Client: The target is the ATP synthase epsilon chain from Acetobacteraceae: MRLTIATPDALLLEQDGVVSLRAEDESGTFGIMAGHVPFLTALTPSVVSWRDENGREKHCAVRGGLLTVRDGQQIAIATRQAFLGDDIARLEDKLRAGIAAAEESERTERVAAAQMQAAAIRRIMGLLRPGLAGPGRRGAP

The starting binder is a nanobody: QVQLQESGGGLVQAGGSLRLSCAASGNISVSGSMGWYRQAPGKEREFVAAIYGGGRTFYADSVKGRFTISRDNAKNTVYLQMNSLKPEDTAVYYCASMIDGYWGQGTQVTVSS

Modelled complex:
Amino acid sequence: MRLTIATPDALLLEQDGVVSLRAEDESGTFGIMAGHVPFLTALTPSVVSWRDENGREKHCAVRGGLLTVRDGQQIAIATRQAFLGDDIARLEDKLRAGIAAAEESERTERVAAAQMQAAAIRRIMGLLRPGLAGPGRRGAP
Amino acid sequence: QVQLQESGGGLVQAGGSLRLSCAASGNISVSGSMGWYRQAPGKEREFVAAIYGGGRTFYADSVKGRFTISRDNAKNTVYLQMNSLKPEDTAVYYCASMIDGYWGQGTQVTVSS
Repeated sequence: MRLTIATPDALLLEQDGVVSLRAEDESGTFGIMAGHVPFLTALTPSVVSWRDENGREKHCAVRGGLLTVRDGQQIAIATRQAFLGDDIARLEDKLRAGIAAAEESERTERVAAAQMQAAAIRRIMGLLRPGLAGPGRRGAP
Repeated sequence: QVQLQESGGGLVQAGGSLRLSCAASGNISVSGSMGWYRQAPGKEREFVAAIYGGGRTFYADSVKGRFTISRDNAKNTVYLQMNSLKPEDTAVYYCASMIDGYWGQGTQVTVSS
């Protein structure tokens, strides 16, 4: 599988050879393996973990976001803020700090936050090829 | 050793039903994300169904409406109820711990016409 992680500002990761991924949404922890049906879910603030073909585990803390699976092979994460690292405890600390900073900022900037997340999702959807353009909302001129 | 053990496979006539069970042991908990995959002769292993930690379920289009995934957390067991079976459902069925990336050994399901 190919994993892509992006924020509004940058493409943070694009990695092939992903054999499994685990993440968390409001329903709890879930896993993705090759051949999984297409779906879309909103991630909680949590650590995303995946394993490569060499058995190595990698981690990324995300301050919420959107996860999509396409063609059983492509996993895309669009998030407002992400931290790559190899120490889960440090990632959780960075995530906690990022949430606190974002909550302070949101009391003063509510509209801008929503627009930036929408832009990150559109960027990820654009990278997934015209298959995104295939969802049943093509009425636009 | 940590294992996923499938059972309940066998030979059944088209239109019949089977229930597969997957008992997890060791450090594997079925309260997380669990799934069923299948592999027919000469084909790649394909997704059948998944159940996630919150109880949300997913099905391949080819089985939707006929198959039901469920679990019993107290028994650490996942089930696949297969109804209205077709010859095309003939395969080895594998249980998977999708959080841990583990596979069971598989159980044969054969649907005769």

Where do they meet?

Consultant: On target strands and loops around Phe30, Met33, His36 and Phe39, which face the nanobody's three CDR loops and part of its framework. Numbering is sequential along each chain, not an antibody scheme. All structures and binding effects here are computed estimates, untested by experiment. Each trial is compared with the incumbent, the best design so far.

Client: Trial 1 is p.Tyr52Gly in CDR2. What does the tyrosine touch?

Consultant: It rests on target Phe30 and Phe39 and hydrogen-bonds to His36. The predicted effect is positive, and Gly52 joins the incumbent. Glycine only grazes target Thr29, but binder Gly53 gains a backbone hydrogen bond with that residue, and binder Arg56 a salt bridge with target Asp25. Binder Ile99 leaves target Phe30. Removing the ring probably lets CDR2 settle closer.

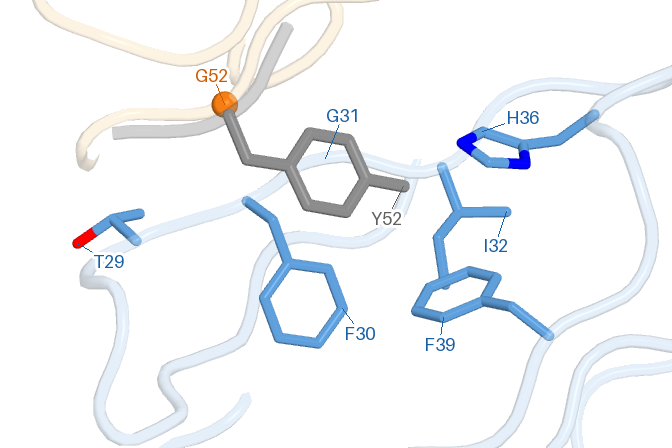
The p.Tyr52Gly change near target Thr29, Phe30, His36 and Phe39, with the old side chain gray, the new one orange and target residues blue. Each close-up shows one of several predicted models, with close polar atoms joined by dashes; the text follows the consensus of the predictions, so the two can differ.

Client: What about p.Asp100Tyr in CDR3?

Consultant: Asp100 has a backbone hydrogen bond to target Arg51. The predicted effect is neutral, so the incumbent stays. Tyrosine merely brushes target Ser20 and Arg51, apparently finding little to hold here.

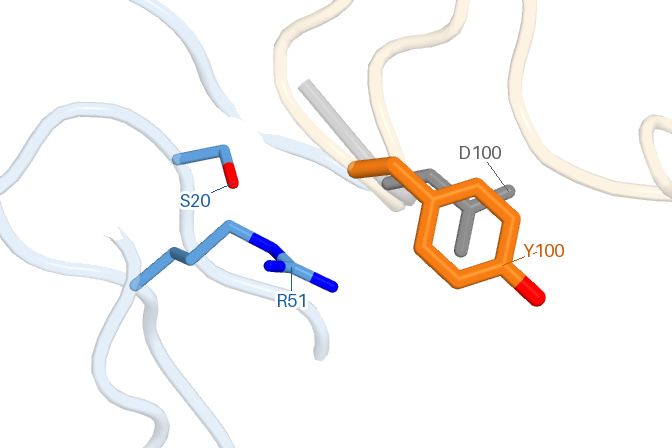
The p.Asp100Tyr change beside target Ser20 and Arg51.

Client: Trial 3 combines p.Ser97Glu and p.Ile99Gln.

Consultant: In CDR3, Ser97 hardly reaches target Met33, while Ile99 lies against target Arg22 and Thr29. Together they have a positive predicted effect, and both are kept. Glu97 remains peripheral. Gln99 still leans on Arg22 and adds hydrogen bonds to target Thr29 and, through backbone, Ser20, although binder Asp100 now sits near the like-charged target Glu57. An amide plausibly suits this polar patch, but neither change is isolated.

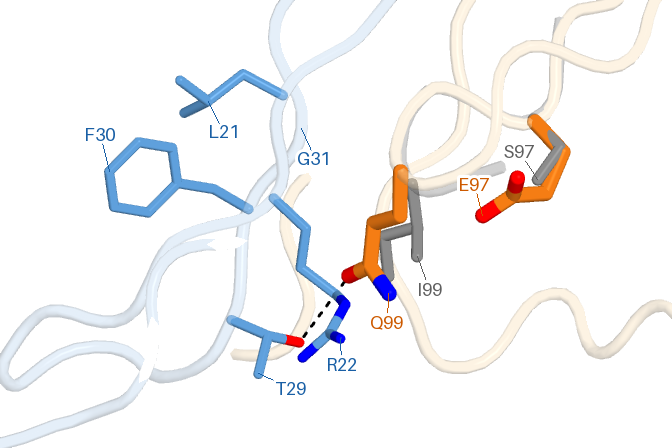
The p.Ile99Gln and p.Ser97Glu changes, with target Arg22, Thr29 and Phe30.

Client: And p.Gln99Ile with p.Asp100Tyr?

Consultant: Gln99 has those contacts with target Ser20, Arg22 and Thr29, and Asp100 bonds to target Arg51 near Glu57. This time the predicted effect is negative, and the pair is dropped. Tyr100 keeps the backbone bond and removes the charge conflict, but Ile99 cannot hydrogen-bond to Thr29. Since tyrosine was neutral earlier, losing glutamine is the likelier cause.

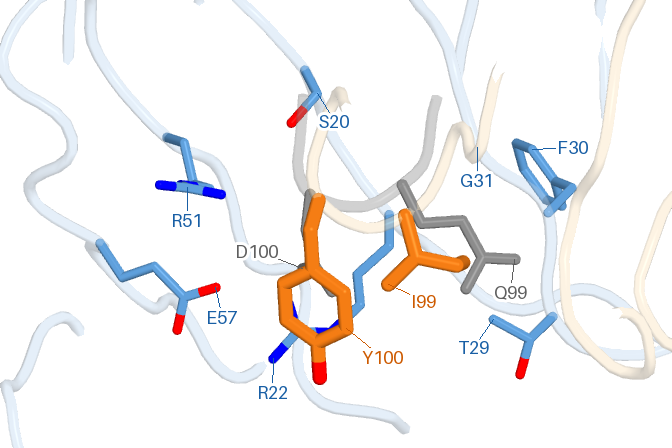
The p.Gln99Ile and p.Asp100Tyr changes among target Ser20, Arg22, Thr29, Arg51 and Glu57.

Client: How does p.Ala50Tyr fare?

Consultant: Ala50, in CDR2, makes only glancing contact with target His36. The predicted effect is strongly negative, so alanine stays. The complex has no reliable modeled arrangement, leaving no contacts to interpret. There may simply be no room for a ring.

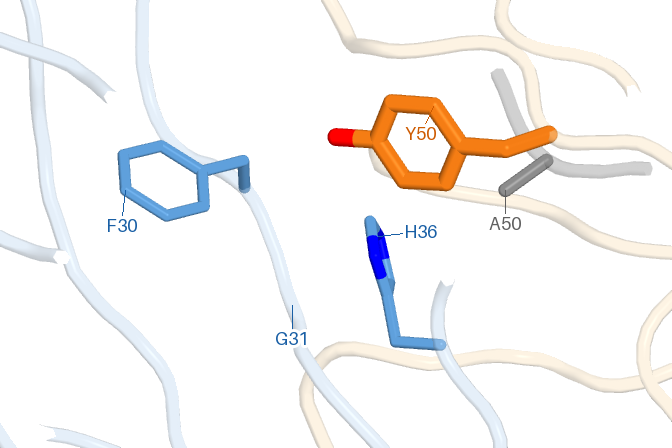
The p.Ala50Tyr change near target Phe30, Gly31 and His36.

Client: Trial 6 pairs p.Phe58Asp with p.Tyr102Gly.

Consultant: Phe58, in CDR2, covers target His36, Val37 and Phe39, while Tyr102, in CDR3, skims target Arg51. A large negative effect is predicted, and neither is kept. Asp58 retains only His36, and Gly102 has no lasting contact, though binder Arg56 moves onto Phe39. A charge on that largely hydrophobic patch is probably costly, but losing Tyr102 may contribute.

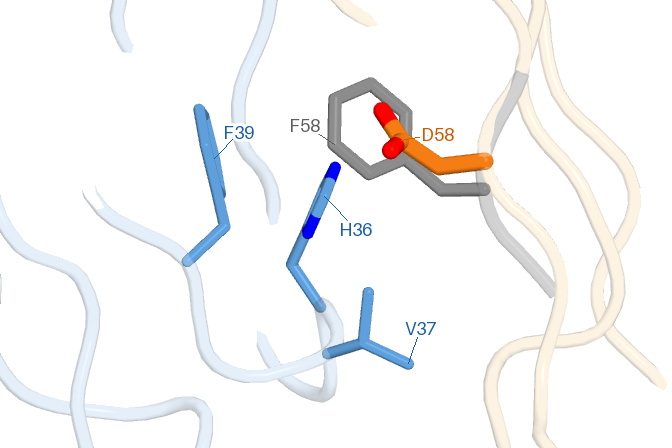
The p.Phe58Asp change facing target His36, Val37 and Phe39.

Client: What of p.Phe58Met with p.Asp100Tyr?

Consultant: Phe58 starts on the same patch, and Asp100 still bonds to target Arg51 near Glu57. The predicted effect comes out positive, and both enter the incumbent. Met58 lies on target His36 and Phe39, and binder Arg56 also reaches Phe39. Tyr100 keeps the backbone bond and now nestles against target Arg22 and Arg51.

The framework shifts too. Binder Tyr37 trades its hydrogen bond to target Ala34 for contact with Gly35, and binder Phe47 swaps packing on Gly35 for a backbone bond. Binder Gly54 loses its backbone bond to target Ser27. Flexible methionine may fit more easily, while tyrosine offers the arginines a ring and avoids repelling Glu57. The credit cannot be divided.

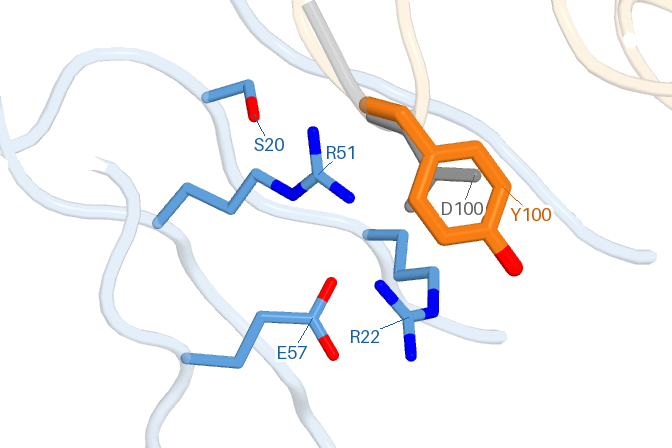
The p.Asp100Tyr change with target Ser20, Arg22, Arg51 and Glu57.

Client: Trial 8 is p.Gly52Ser and p.Gly54Gln.

Consultant: Both CDR2 glycines lightly touch target Thr29, and Gly54 also brushes Ser27 and Gly28. For this pair the predicted effect is negative, so the glycines remain. Ser52 hydrogen-bonds to the backbone of target Ser27, Gln54 rests on Ser27 and Gly28, and binder Gln99 settles against Thr29. These gains don't explain the result; perhaps the loop needs glycine's backbone freedom.

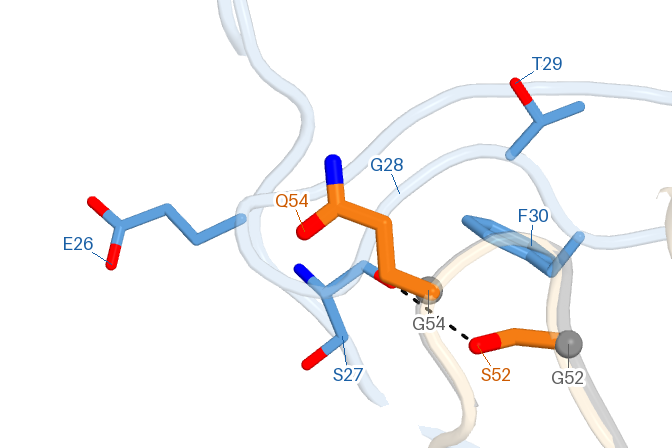
The p.Gly54Gln and p.Gly52Ser changes along target Ser27, Gly28 and Thr29.

Client: And p.Tyr102His?

Consultant: In the incumbent, Tyr102 hydrogen-bonds to target Arg51. The predicted effect is essentially neutral, and tyrosine stays. Histidine only grazes target Met33 and Arg51, which suggests that the hydrogen bond adds little.

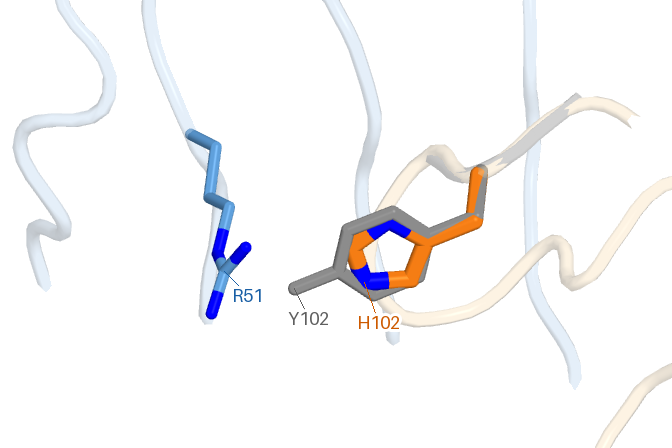
The p.Tyr102His change next to target Arg51.

Client: What happens with p.Gln99Pro?

Consultant: Gln99 now has its backbone bond to target Ser20 and lies against Arg22. Proline's predicted effect is sharply negative, and it is discarded. It keeps both contacts and even adds target Gly31, so contacts don't account for the drop. Its rigid ring may strain CDR3.

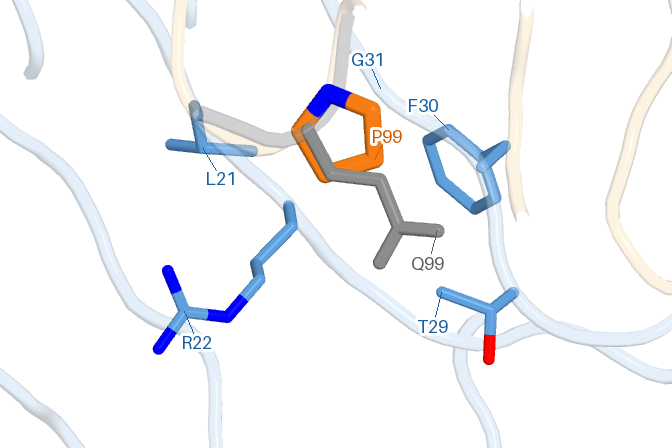
The p.Gln99Pro change near target Arg22, Thr29 and Gly31.

Client: Trial 11 joins p.Ser33Gly and p.Tyr100Leu.

Consultant: Ser33, in CDR1, sits on target Phe30 and hydrogen-bonds to the Gly31 backbone. Tyr100 holds target Arg22 and Arg51. The predicted effect is negative by a wide margin, leaving the incumbent in place. Gly33 makes no stable contact, and Leu100 touches only Arg51, without the backbone bond. Two likely anchors weaken at once, so either could be responsible.

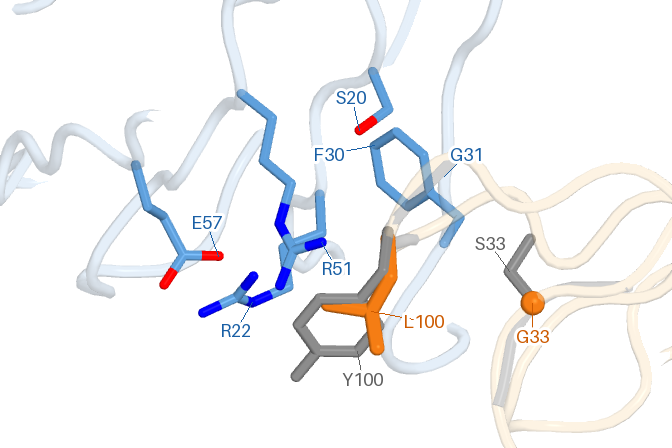
The p.Tyr100Leu and p.Ser33Gly changes, with target Arg22, Phe30, Gly31 and Arg51.

Client: How about p.Gly54Asn alone?

Consultant: Gly54 just skims target Ser27, Gly28 and Thr29. A negative effect is predicted, so glycine is retained. Asn54 presses against Ser27 and hydrogen-bonds to its backbone through both main chain and side chain. As with glutamine, added contact brings no benefit, possibly because a side chain disturbs the loop's shape.

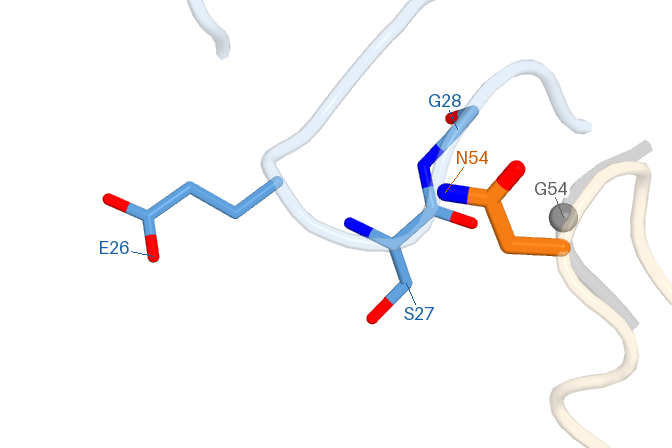
The p.Gly54Asn change beside target Glu26, Ser27 and Gly28.

Client: Trial 13 is p.Gly53Leu with p.Tyr100Lys.

Consultant: Gly53 pairs backbone to backbone with target Thr29, and Tyr100 rests on target Arg22 and Arg51. Here the predicted effect is strongly negative, and both are set aside. No dependable binding arrangement emerges. Leucine might crowd the backbone pairing, and lysine might repel the arginines, but these explanations cannot be separated.

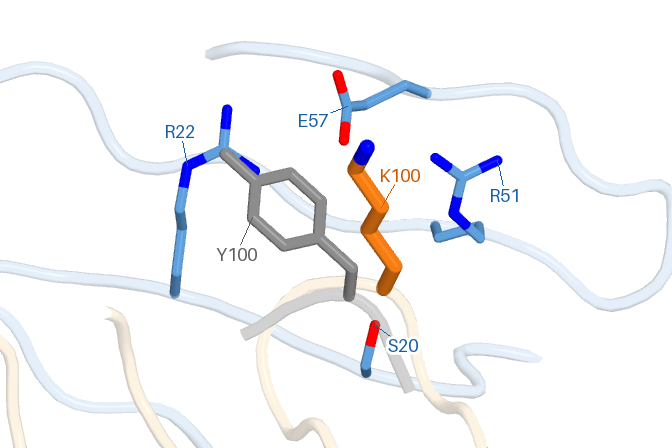
The p.Tyr100Lys change among target Ser20, Arg22, Arg51 and Glu57.

Client: And p.Gly52Val with p.Gly101Thr?

Consultant: Gly52 grazes target Thr29, while Gly101, in CDR3, grazes target Ser20 and Met33. Their replacement has a large negative predicted effect and is not adopted. Val52 meets target Ser27 and Phe30, and Thr101 hydrogen-bonds to Ser20 and touches Met33. However, binder Tyr37 and Phe47 lose their hydrogen bonds to the backbone of target Met33 and Gly35, respectively. The branched side chains may push the framework out of register.

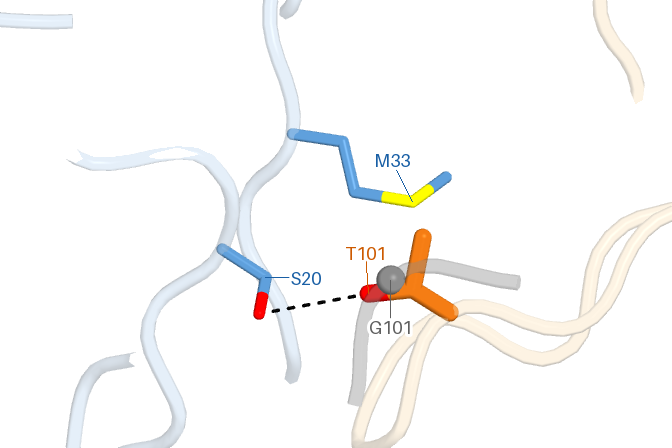
The p.Gly101Thr change with target Ser20 and Met33.

Client: Trial 15 combines p.Gln99Trp and p.Tyr100Asp.

Consultant: Gln99 contacts target Ser20 and Arg22, and Tyr100 contacts target Arg22 and Arg51. The predicted effect is heavily negative, so the incumbent stands. Trp99 spreads across the target's strands, including Leu21, Trp50 and Glu57, and Asp100 forms a salt bridge with Arg51. Meanwhile binder Ser33 slips off target Phe30, and binder Tyr37 loses its hold on target Met33 and Gly35. Local gains seem to come at the expense of the central fit.

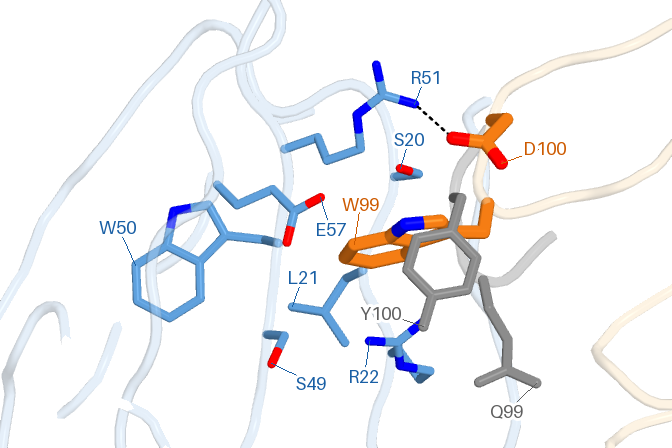
The p.Gln99Trp and p.Tyr100Asp changes against target Ser20, Arg22, Trp50, Arg51 and Glu57.

Client: Which design is best overall?

Consultant: The one from trial 7, carrying p.Tyr52Gly, p.Phe58Met, p.Ser97Glu, p.Ile99Gln and p.Asp100Tyr. It is predicted to bind far better than the start, with a confidently modeled interface. Its sequence is: QVQLQESGGGLVQAGGSLRLSCAASGNISVSGSMGWYRQAPGKEREFVAAIGGGGRTMYADSVKGRFTISRDNAKNTVYLQMNSLKPEDTAVYYCAEMQYGYWGQGTQVTVSS

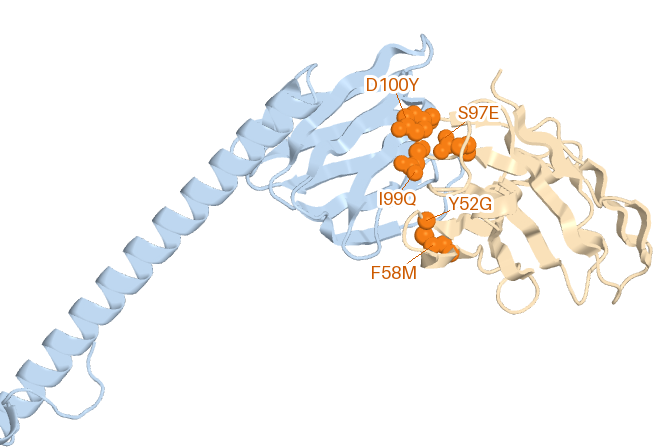
The whole final complex, with the target pale blue, the binder pale orange and the side chains that differ from the start as orange spheres.

Client: So what does this target want from a binder?

Consultant: The predictions favor close contact with the target backbone from Thr29 to Gly35. Binder Ser33, Tyr37, Phe47 and Gly53 supply the hydrogen bonds, while binder Met98 and Trp103 cover target Met33. In CDR2, they favor alanine at 50 and glycines at 52 to 54, with Arg56 reaching target Asp25 and a hydrophobic residue such as methionine at 58, over target His36 and Phe39. In CDR3, they favor polar Gln99 and aromatic Tyr100 against target Ser20, Arg22 and Arg51, while position 102 accepts tyrosine or histidine.

They disfavor bulk in the small CDR2 positions and proline at 99. Less certainly, because these came in pairs, they disfavor aspartate at 58, tryptophan at 99, lysine at 100, threonine at 101 and losing Ser33. Extra contacts are no guarantee of better predicted binding, especially when the central backbone bonds give way.